# Reading a nanobody interface against a Pseudomonas DUF6957 protein

The binder covers a mixed surface on a DUF6957 domain-containing protein from Pseudomonas: helices with greasy and charged side chains, beside polar strands and loops. All structures are predictions, and every binding verdict is computed from them rather than measured.

Target: MLDDTGVPLNGSSEDVEVLKNHLLEKYPRKPFCLVEEWTIFRADVSHTDLEKIEKAGHEPLFVFAHKVVHDSRSRFQPGDWVRSSMAISFDGVMFETKNTVYALMGGGQERLANLKTIFSFF

Starting nanobody: QVQLQESGGGLVQAGGSLRLSCKASGIDLSIFILTWYRQAPGKERELVALIDDGGDSLTVDSVKGRFTISRDNVQNTVYLEMNNLKPEDTAVYYCNAEDFDSFRSYWGQGTQVTVSS

Computed backbone of the complex, before any changes:
Amino acid sequence: MLDDTGVPLNGSSEDVEVLKNHLLEKYPRKPFCLVEEWTIFRADVSHTDLEKIEKAGHEPLFVFAHKVVHDSRSRFQPGDWVRSSMAISFDGVMFETKNTVYALMGGGQERLANLKTIFSFF
Amino acid sequence: QVQLQESGGGLVQAGGSLRLSCKASGIDLSIFILTWYRQAPGKERELVALIDDGGDSLTVDSVKGRFTISRDNVQNTVYLEMNNLKPEDTAVYYCNAEDFDSFRSYWGQGTQVTVSS
């Protein structure tokens, strides 16, 4: 784990069951994953790569979480860690990738990091 | 039974080119994020390039403009086209496949690339 803390952020403070119901209503066909102890990595990429990412409909963001609380498809077990694929959207609580919506629970942080750092967790 | 098998490595002169392949069996790569890593002697394994399941790719700065990652979902294969090779590119190259944002992660055995000056 990195020693340097980033910019503090707050995710959802809603109860787990309330949050699950909201996700099922908004994303009835898409997997979702409730996570705690998360970090948003903003990828430090070249201007050319940023343009490519944005043209593809993505944001240069990844989320890493130390603790899965619940996964709607039982792909992860409670307590597993996860590193997301690149975001297609992020509204401060819901971090959506192509395959999953991550609901960010409790406190977390945002950090700038290069790709080597983001993909050093494995 | 899942296997990823790299091929295409070897010895090449500086300025030369190689194309690495990584063919999968036992899984369908089409839903996976595919990544090439490399590990030089005495160094940690490091990211080289990635390509997501939609075909969007990124490369690290040290190989930008020289290496291109691509995927062929019909052949169940990921490629790394390496051009203008330099001695510092000498390493064992590993392919990796991850689905569902690190839910399942598979590694190949690696292929040696040696670039002589």

Numbering runs sequentially along each chain, not by an antibody scheme. Each step mutates the running best, initially the starting nanobody.

## Step 1: D101L

Which direction does predicted binding move with D101L?

Result: Sharply downward. In CDR3, D101 hydrogen-bonds to target S85, T97 and Y102. Leucine cannot make those bonds, which probably explains why the variant finds no reliable placement.

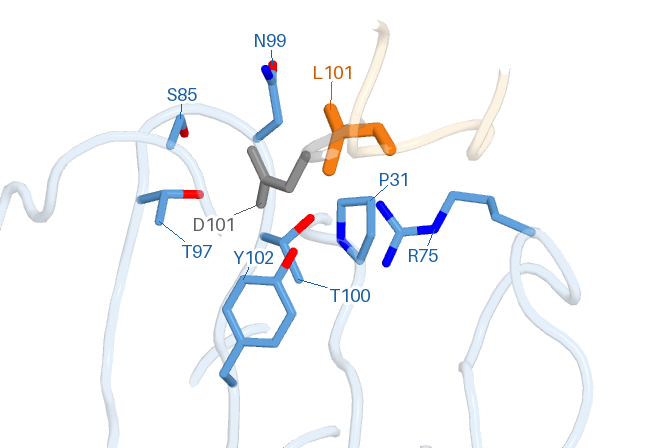
D101L, overlaid on the earlier pose near target S85, T97 and Y102, with the old side chain gray, the new orange and target residues blue. Here and below, any dashes link polar atoms that lie close in one sampled model; the discussion ignores those that don't recur across predictions.

## Step 2: I31L/L58I/F103Y

Does I31L/L58I/F103Y leave the target bound more firmly than the running best does?

Result: No, less firmly in the model, with an uncertain pose. Beforehand, I31 has no steady contact, L58 in CDR2 rests against target D49, I53 and L115, and F103 against target R75 and F76. Isoleucine's branching may fit poorly, but blame cannot be assigned.

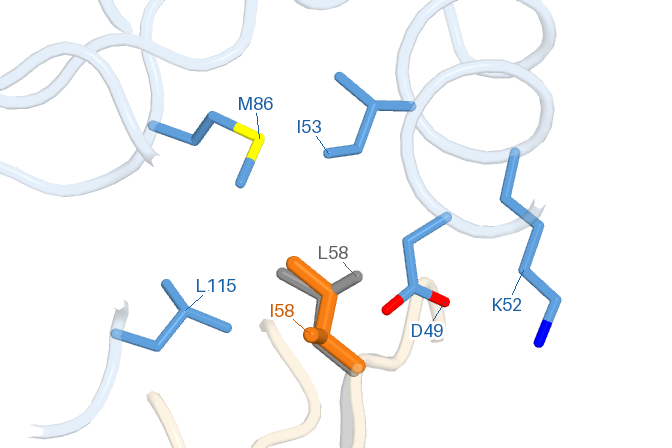
L58I near target D49, I53 and L115.

## Step 3: L58Y/E98G/D101Y

After L58Y/E98G/D101Y, does the binder bind more or less avidly?

Result: Far less avidly, the prediction suggests, and no dependable pose emerges. Glycine cannot keep E98's salt bridge to target R83, while bulky rings replace L58 and D101. Any of these could be responsible.

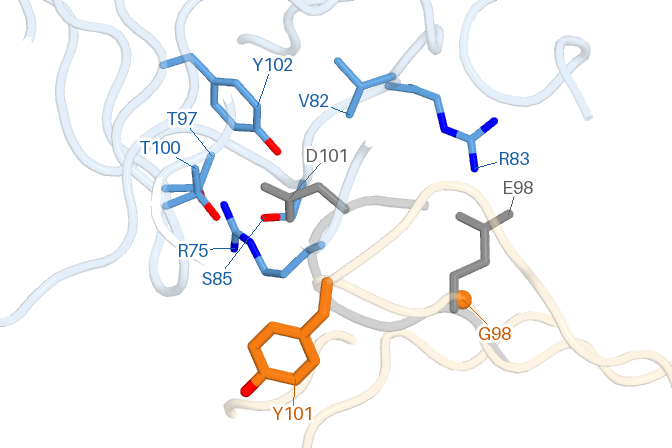
D101Y and E98G, overlaid on the earlier pose near target R83, S85 and Y102.

## Step 4: D52N/D56E/S102F

Where does D52N/D56E/S102F send predicted binding?

Result: Steeply downward, leaving the placement unresolved. Both CDR2 aspartates only graze the target around H58, whereas S102 hydrogen-bonds to the backbone of target R83. Phenylalanine might crowd that spot, though it is not tested alone.

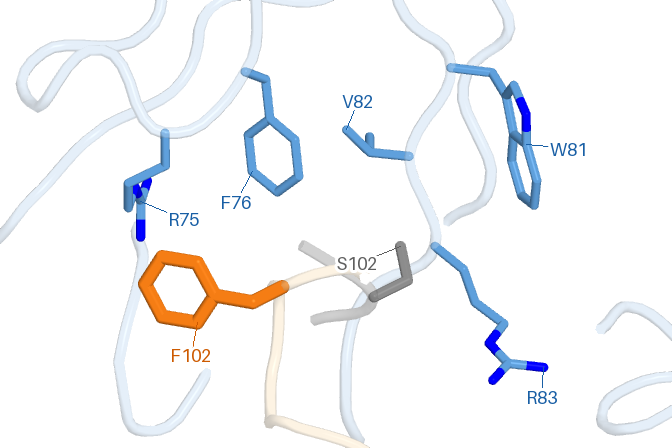
S102F near target W81, V82 and R83.

## Step 5: D56V

Is the target held more firmly with D56V?

Result: Yes, more firmly, as modelled. D56 merely brushes target A56 and H58, but valine settles against target I53, and binder F100 gains contact with target S84. A nonpolar group plausibly suits this helix better than a charge. This becomes the running best.

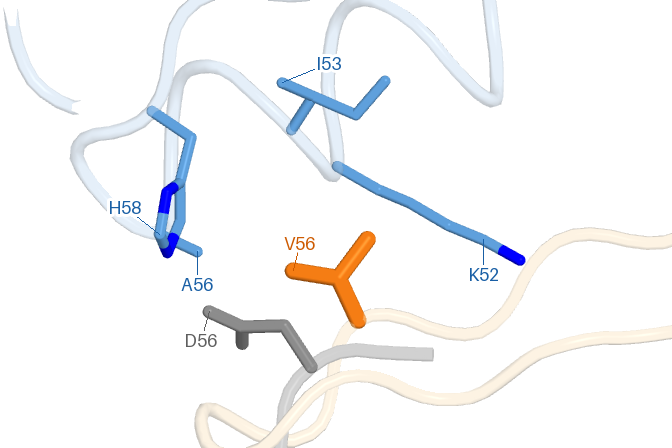
D56V near target I53, A56 and H58.

## Step 6: L50Y/S57T/L58Q

Does L50Y/S57T/L58Q make binding more or less avid?

Result: Much less avid, by prediction, with no trustworthy pose. L50 lies against target F119, and S57's backbone bonds to target K52. Enlarging L50 or making L58 polar could disrupt the hydrophobic packing.

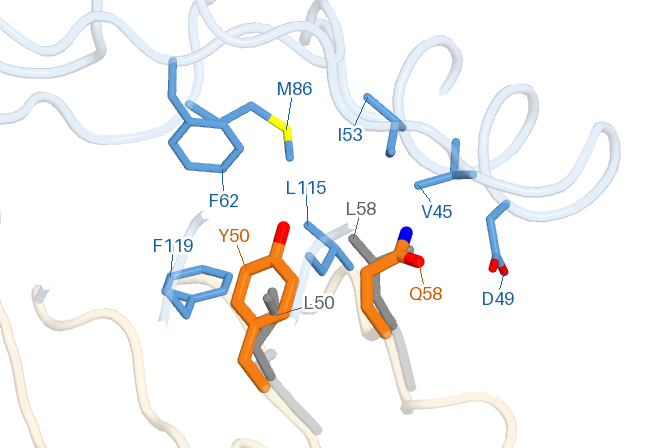
L58Q and L50Y near target I53, L115 and F119.

## Step 7: T35F/F103L

Which way does computed binding go with T35F/F103L?

Result: Nowhere; it stays about flat. In CDR1, F35 leans on target F119, which threonine scarcely reaches. L103 keeps the contact with target F76, while binder D101 loses a backbone bond to target R75. Neither mutation is kept.

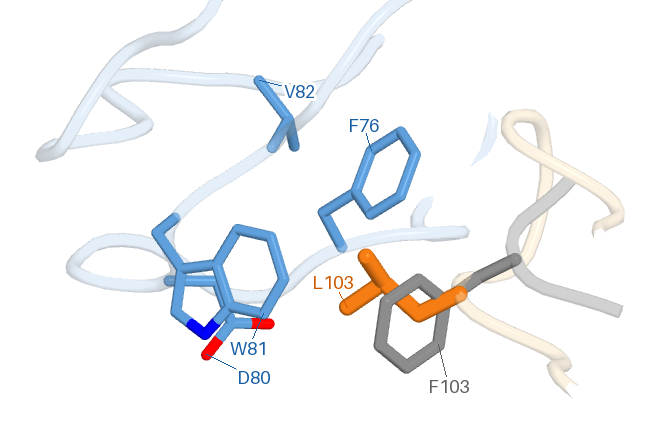
F103L near target F76 and V82.

## Step 8: D52L

Would D52L hold the target more firmly than the running best?

Result: Yes, the model says so. Aspartate hardly touches target H58, whereas leucine nestles against target M86. That greasy pairing seems to outweigh losing binder D53's salt bridge to target K98 and F100's contact with target S85. D52L is carried forward.

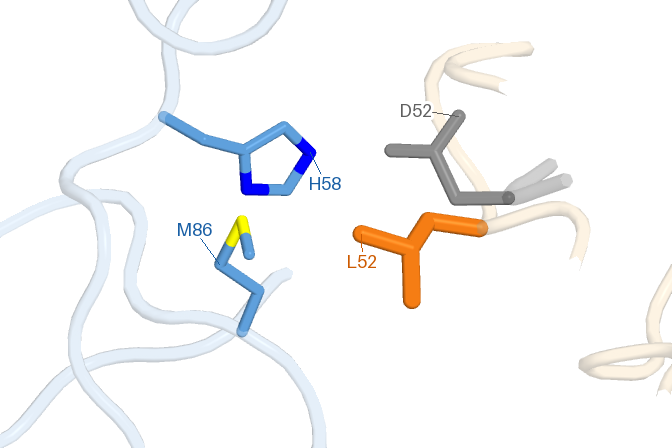
D52L near target H58 and M86.

## Step 9: F32V/F100D

After F32V/F100D, is binding more or less avid?

Result: More avid, it seems from the prediction. Position 32 has no steady contact either way. Position 100 trades packing on target N99 for a salt bridge with target R75, a plausible but unisolated cause. Binder S102 also reaches target W81, while D101 loses a bond to target T100. Both mutations stay.

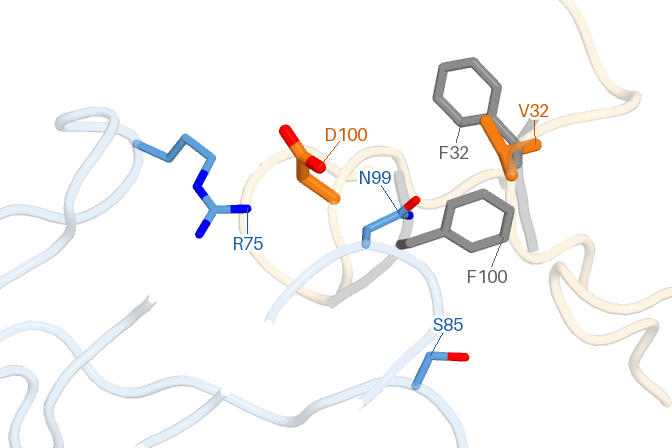
F100D and F32V, with target R75, S85 and N99.

## Step 10: S57A

Which direction does modelled binding take with S57A?

Result: Neither; it holds about level. The bond to target K52 comes from the binder's backbone, so alanine keeps it and the hydroxyl appears dispensable. The running best stands.

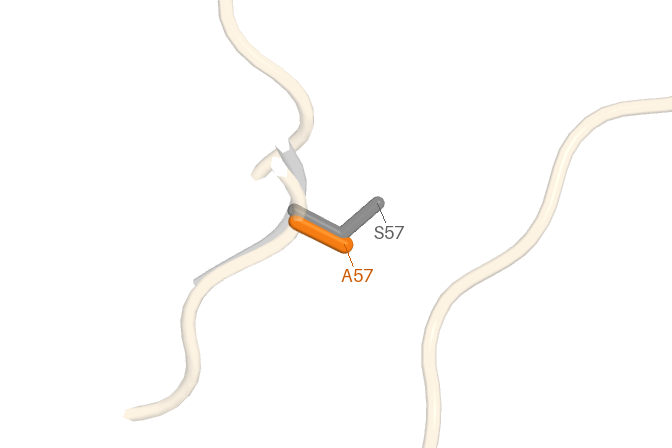
S57A, with no target residue close enough to draw.

## Step 11: D101E

Does D101E leave the target bound more firmly?

Result: No, about as firmly in the prediction. The longer acid gives up bonds to target S85 and Y102, instead touching N99 and making a backbone bond to R75. Binder D100 leaves R75 to bond with S85 and N99, perhaps compensating. D101E is not kept.

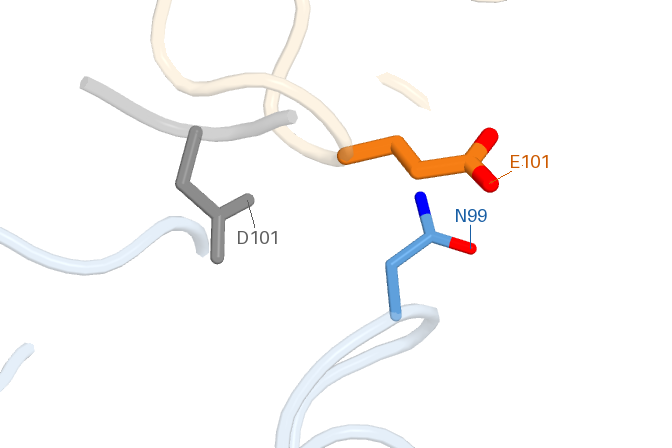
D101E near target N99, with the old binder overlaid on the new pose.

## Step 12: F103Y

With F103Y, does the binder bind more or less avidly?

Result: Apparently neither; predicted binding looks unchanged. Tyrosine covers target R75 and F76 as phenylalanine does, so this mutation is an unlikely culprit in step 2. Phenylalanine stays.

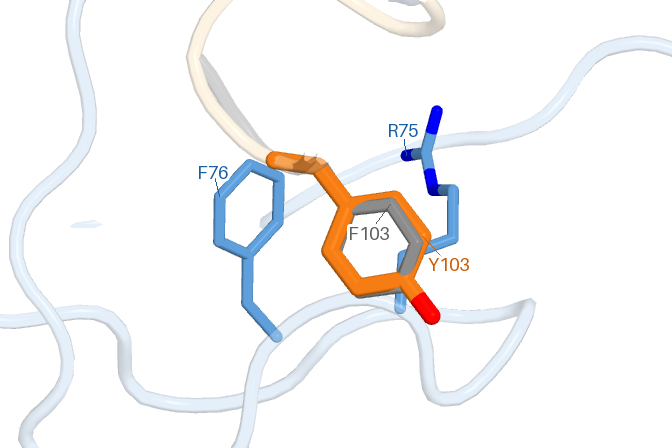
F103Y near target R75 and F76.

## Step 13: D101Q

Where does computed binding move with D101Q?

Result: It stays roughly flat, and aspartate is retained. Glutamine exchanges the bonds to target S85 and Y102 for contact with N99, and binder D100 again leaves R75 for N99. Polarity may matter more than charge here, although the leucine and tyrosine variants predate F100D.

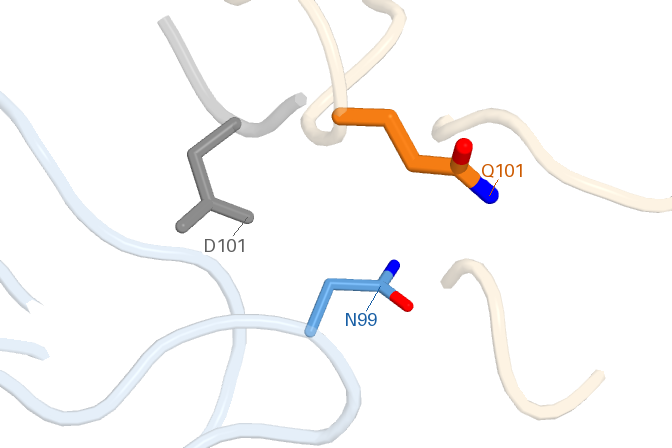
D101Q near target N99, with the old binder overlaid on the new pose.

## Step 14: L58A

Is the target bound more firmly after L58A?

Result: No, far less firmly, as predicted. Alanine still touches target L115 but loses D49 and I53. The pose shifts, breaking the salt bridge from framework E46 to target K116. Leucine's size and shape appear to anchor the binder, consistent with every earlier replacement here.

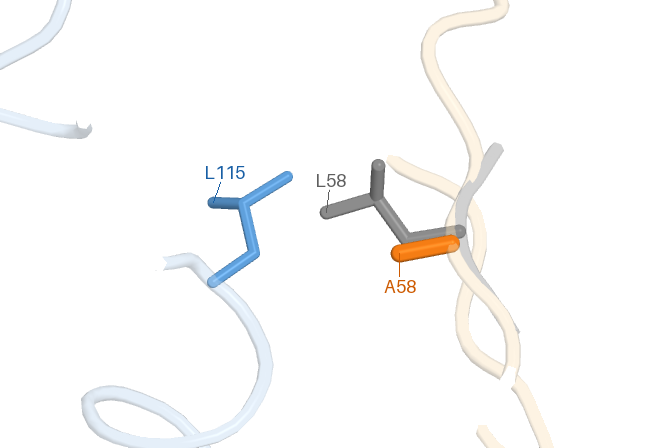
L58A near target L115, with the old binder overlaid on the new pose.

## Step 15: L29E/G54S/G55D

After L29E/G54S/G55D, is the target bound more or less avidly?

Result: More avidly, the model suggests. Position 29, previously without steady contact, makes a backbone bond to target K98. S54 skims target A56 and H58, and position 55 stays clear. The pose shifts: binder D53 regains its K98 salt bridge and I33 meets target F119, while Y37 loses its bond to F119's backbone. No mutation can be credited alone, and all are carried forward.

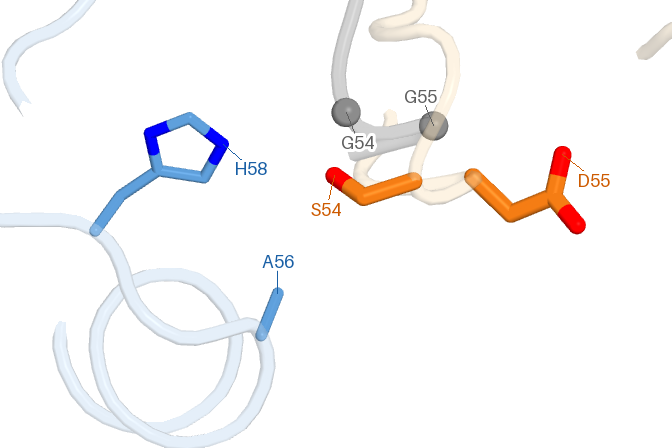
G54S and G55D near target A56 and H58.

## Step 16: S54N/S57A

Which direction does predicted binding move with S54N/S57A?

Result: Nowhere much. Both serines only graze the target. N54 hydrogen-bonds to target H58 and the A56 backbone, and A57's backbone bonds to K52. These contacts do not explain the flat outcome, and neither mutation is kept.

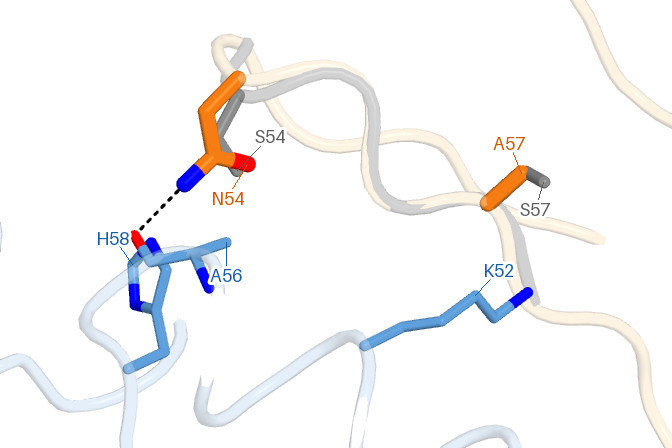
S54N and S57A near target K52, A56 and H58.

## What this target wants

The overall best comes from step 15 and is predicted to bind far better than the start. It carries L29E/F32V/D52L/G54S/G55D/D56V/F100D.

Final nanobody: QVQLQESGGGLVQAGGSLRLSCKASGIDESIVILTWYRQAPGKERELVALILDSDVSLTVDSVKGRFTISRDNVQNTVYLEMNNLKPEDTAVYYCNAEDDDSFRSYWGQGTQVTVSS

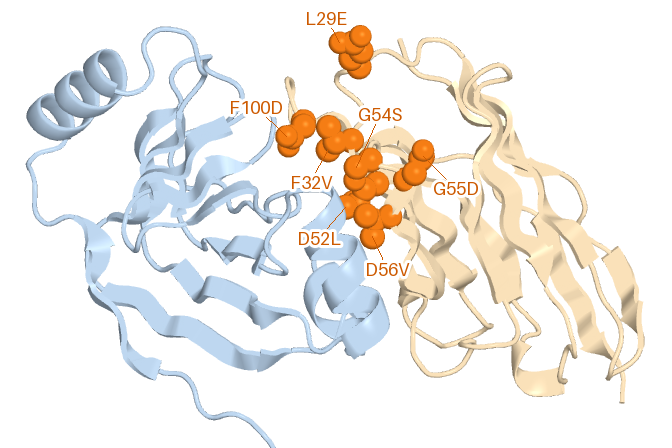
The final complex, with the target pale blue, the binder pale orange and side chains that differ from the start as orange spheres.

The predictions favor a hydrophobic center: binder L58 against target I53 and L115, V56 against I53, and L52 against M86. Binder I33, L47 and L50 cover target F119, while Y37 and W107 meet target F122.

Around this, they favor complementary charges, with binder E46, D53, K64 and E98 pairing with target K116, K98, D49 and R83, respectively. In CDR3, they favor polar residues at 100 and 101, with D100 ending up bonded to target S85 and N99, and a ring or leucine at 103 against target F76.

They argue against shrinking L58, putting leucine at 101, or keeping aspartate at 52 and 56 where nonpolar side chains can pack. Other L58 replacements and bulky rings at 50, 101 or 102 are suspect, but appear only in combinations.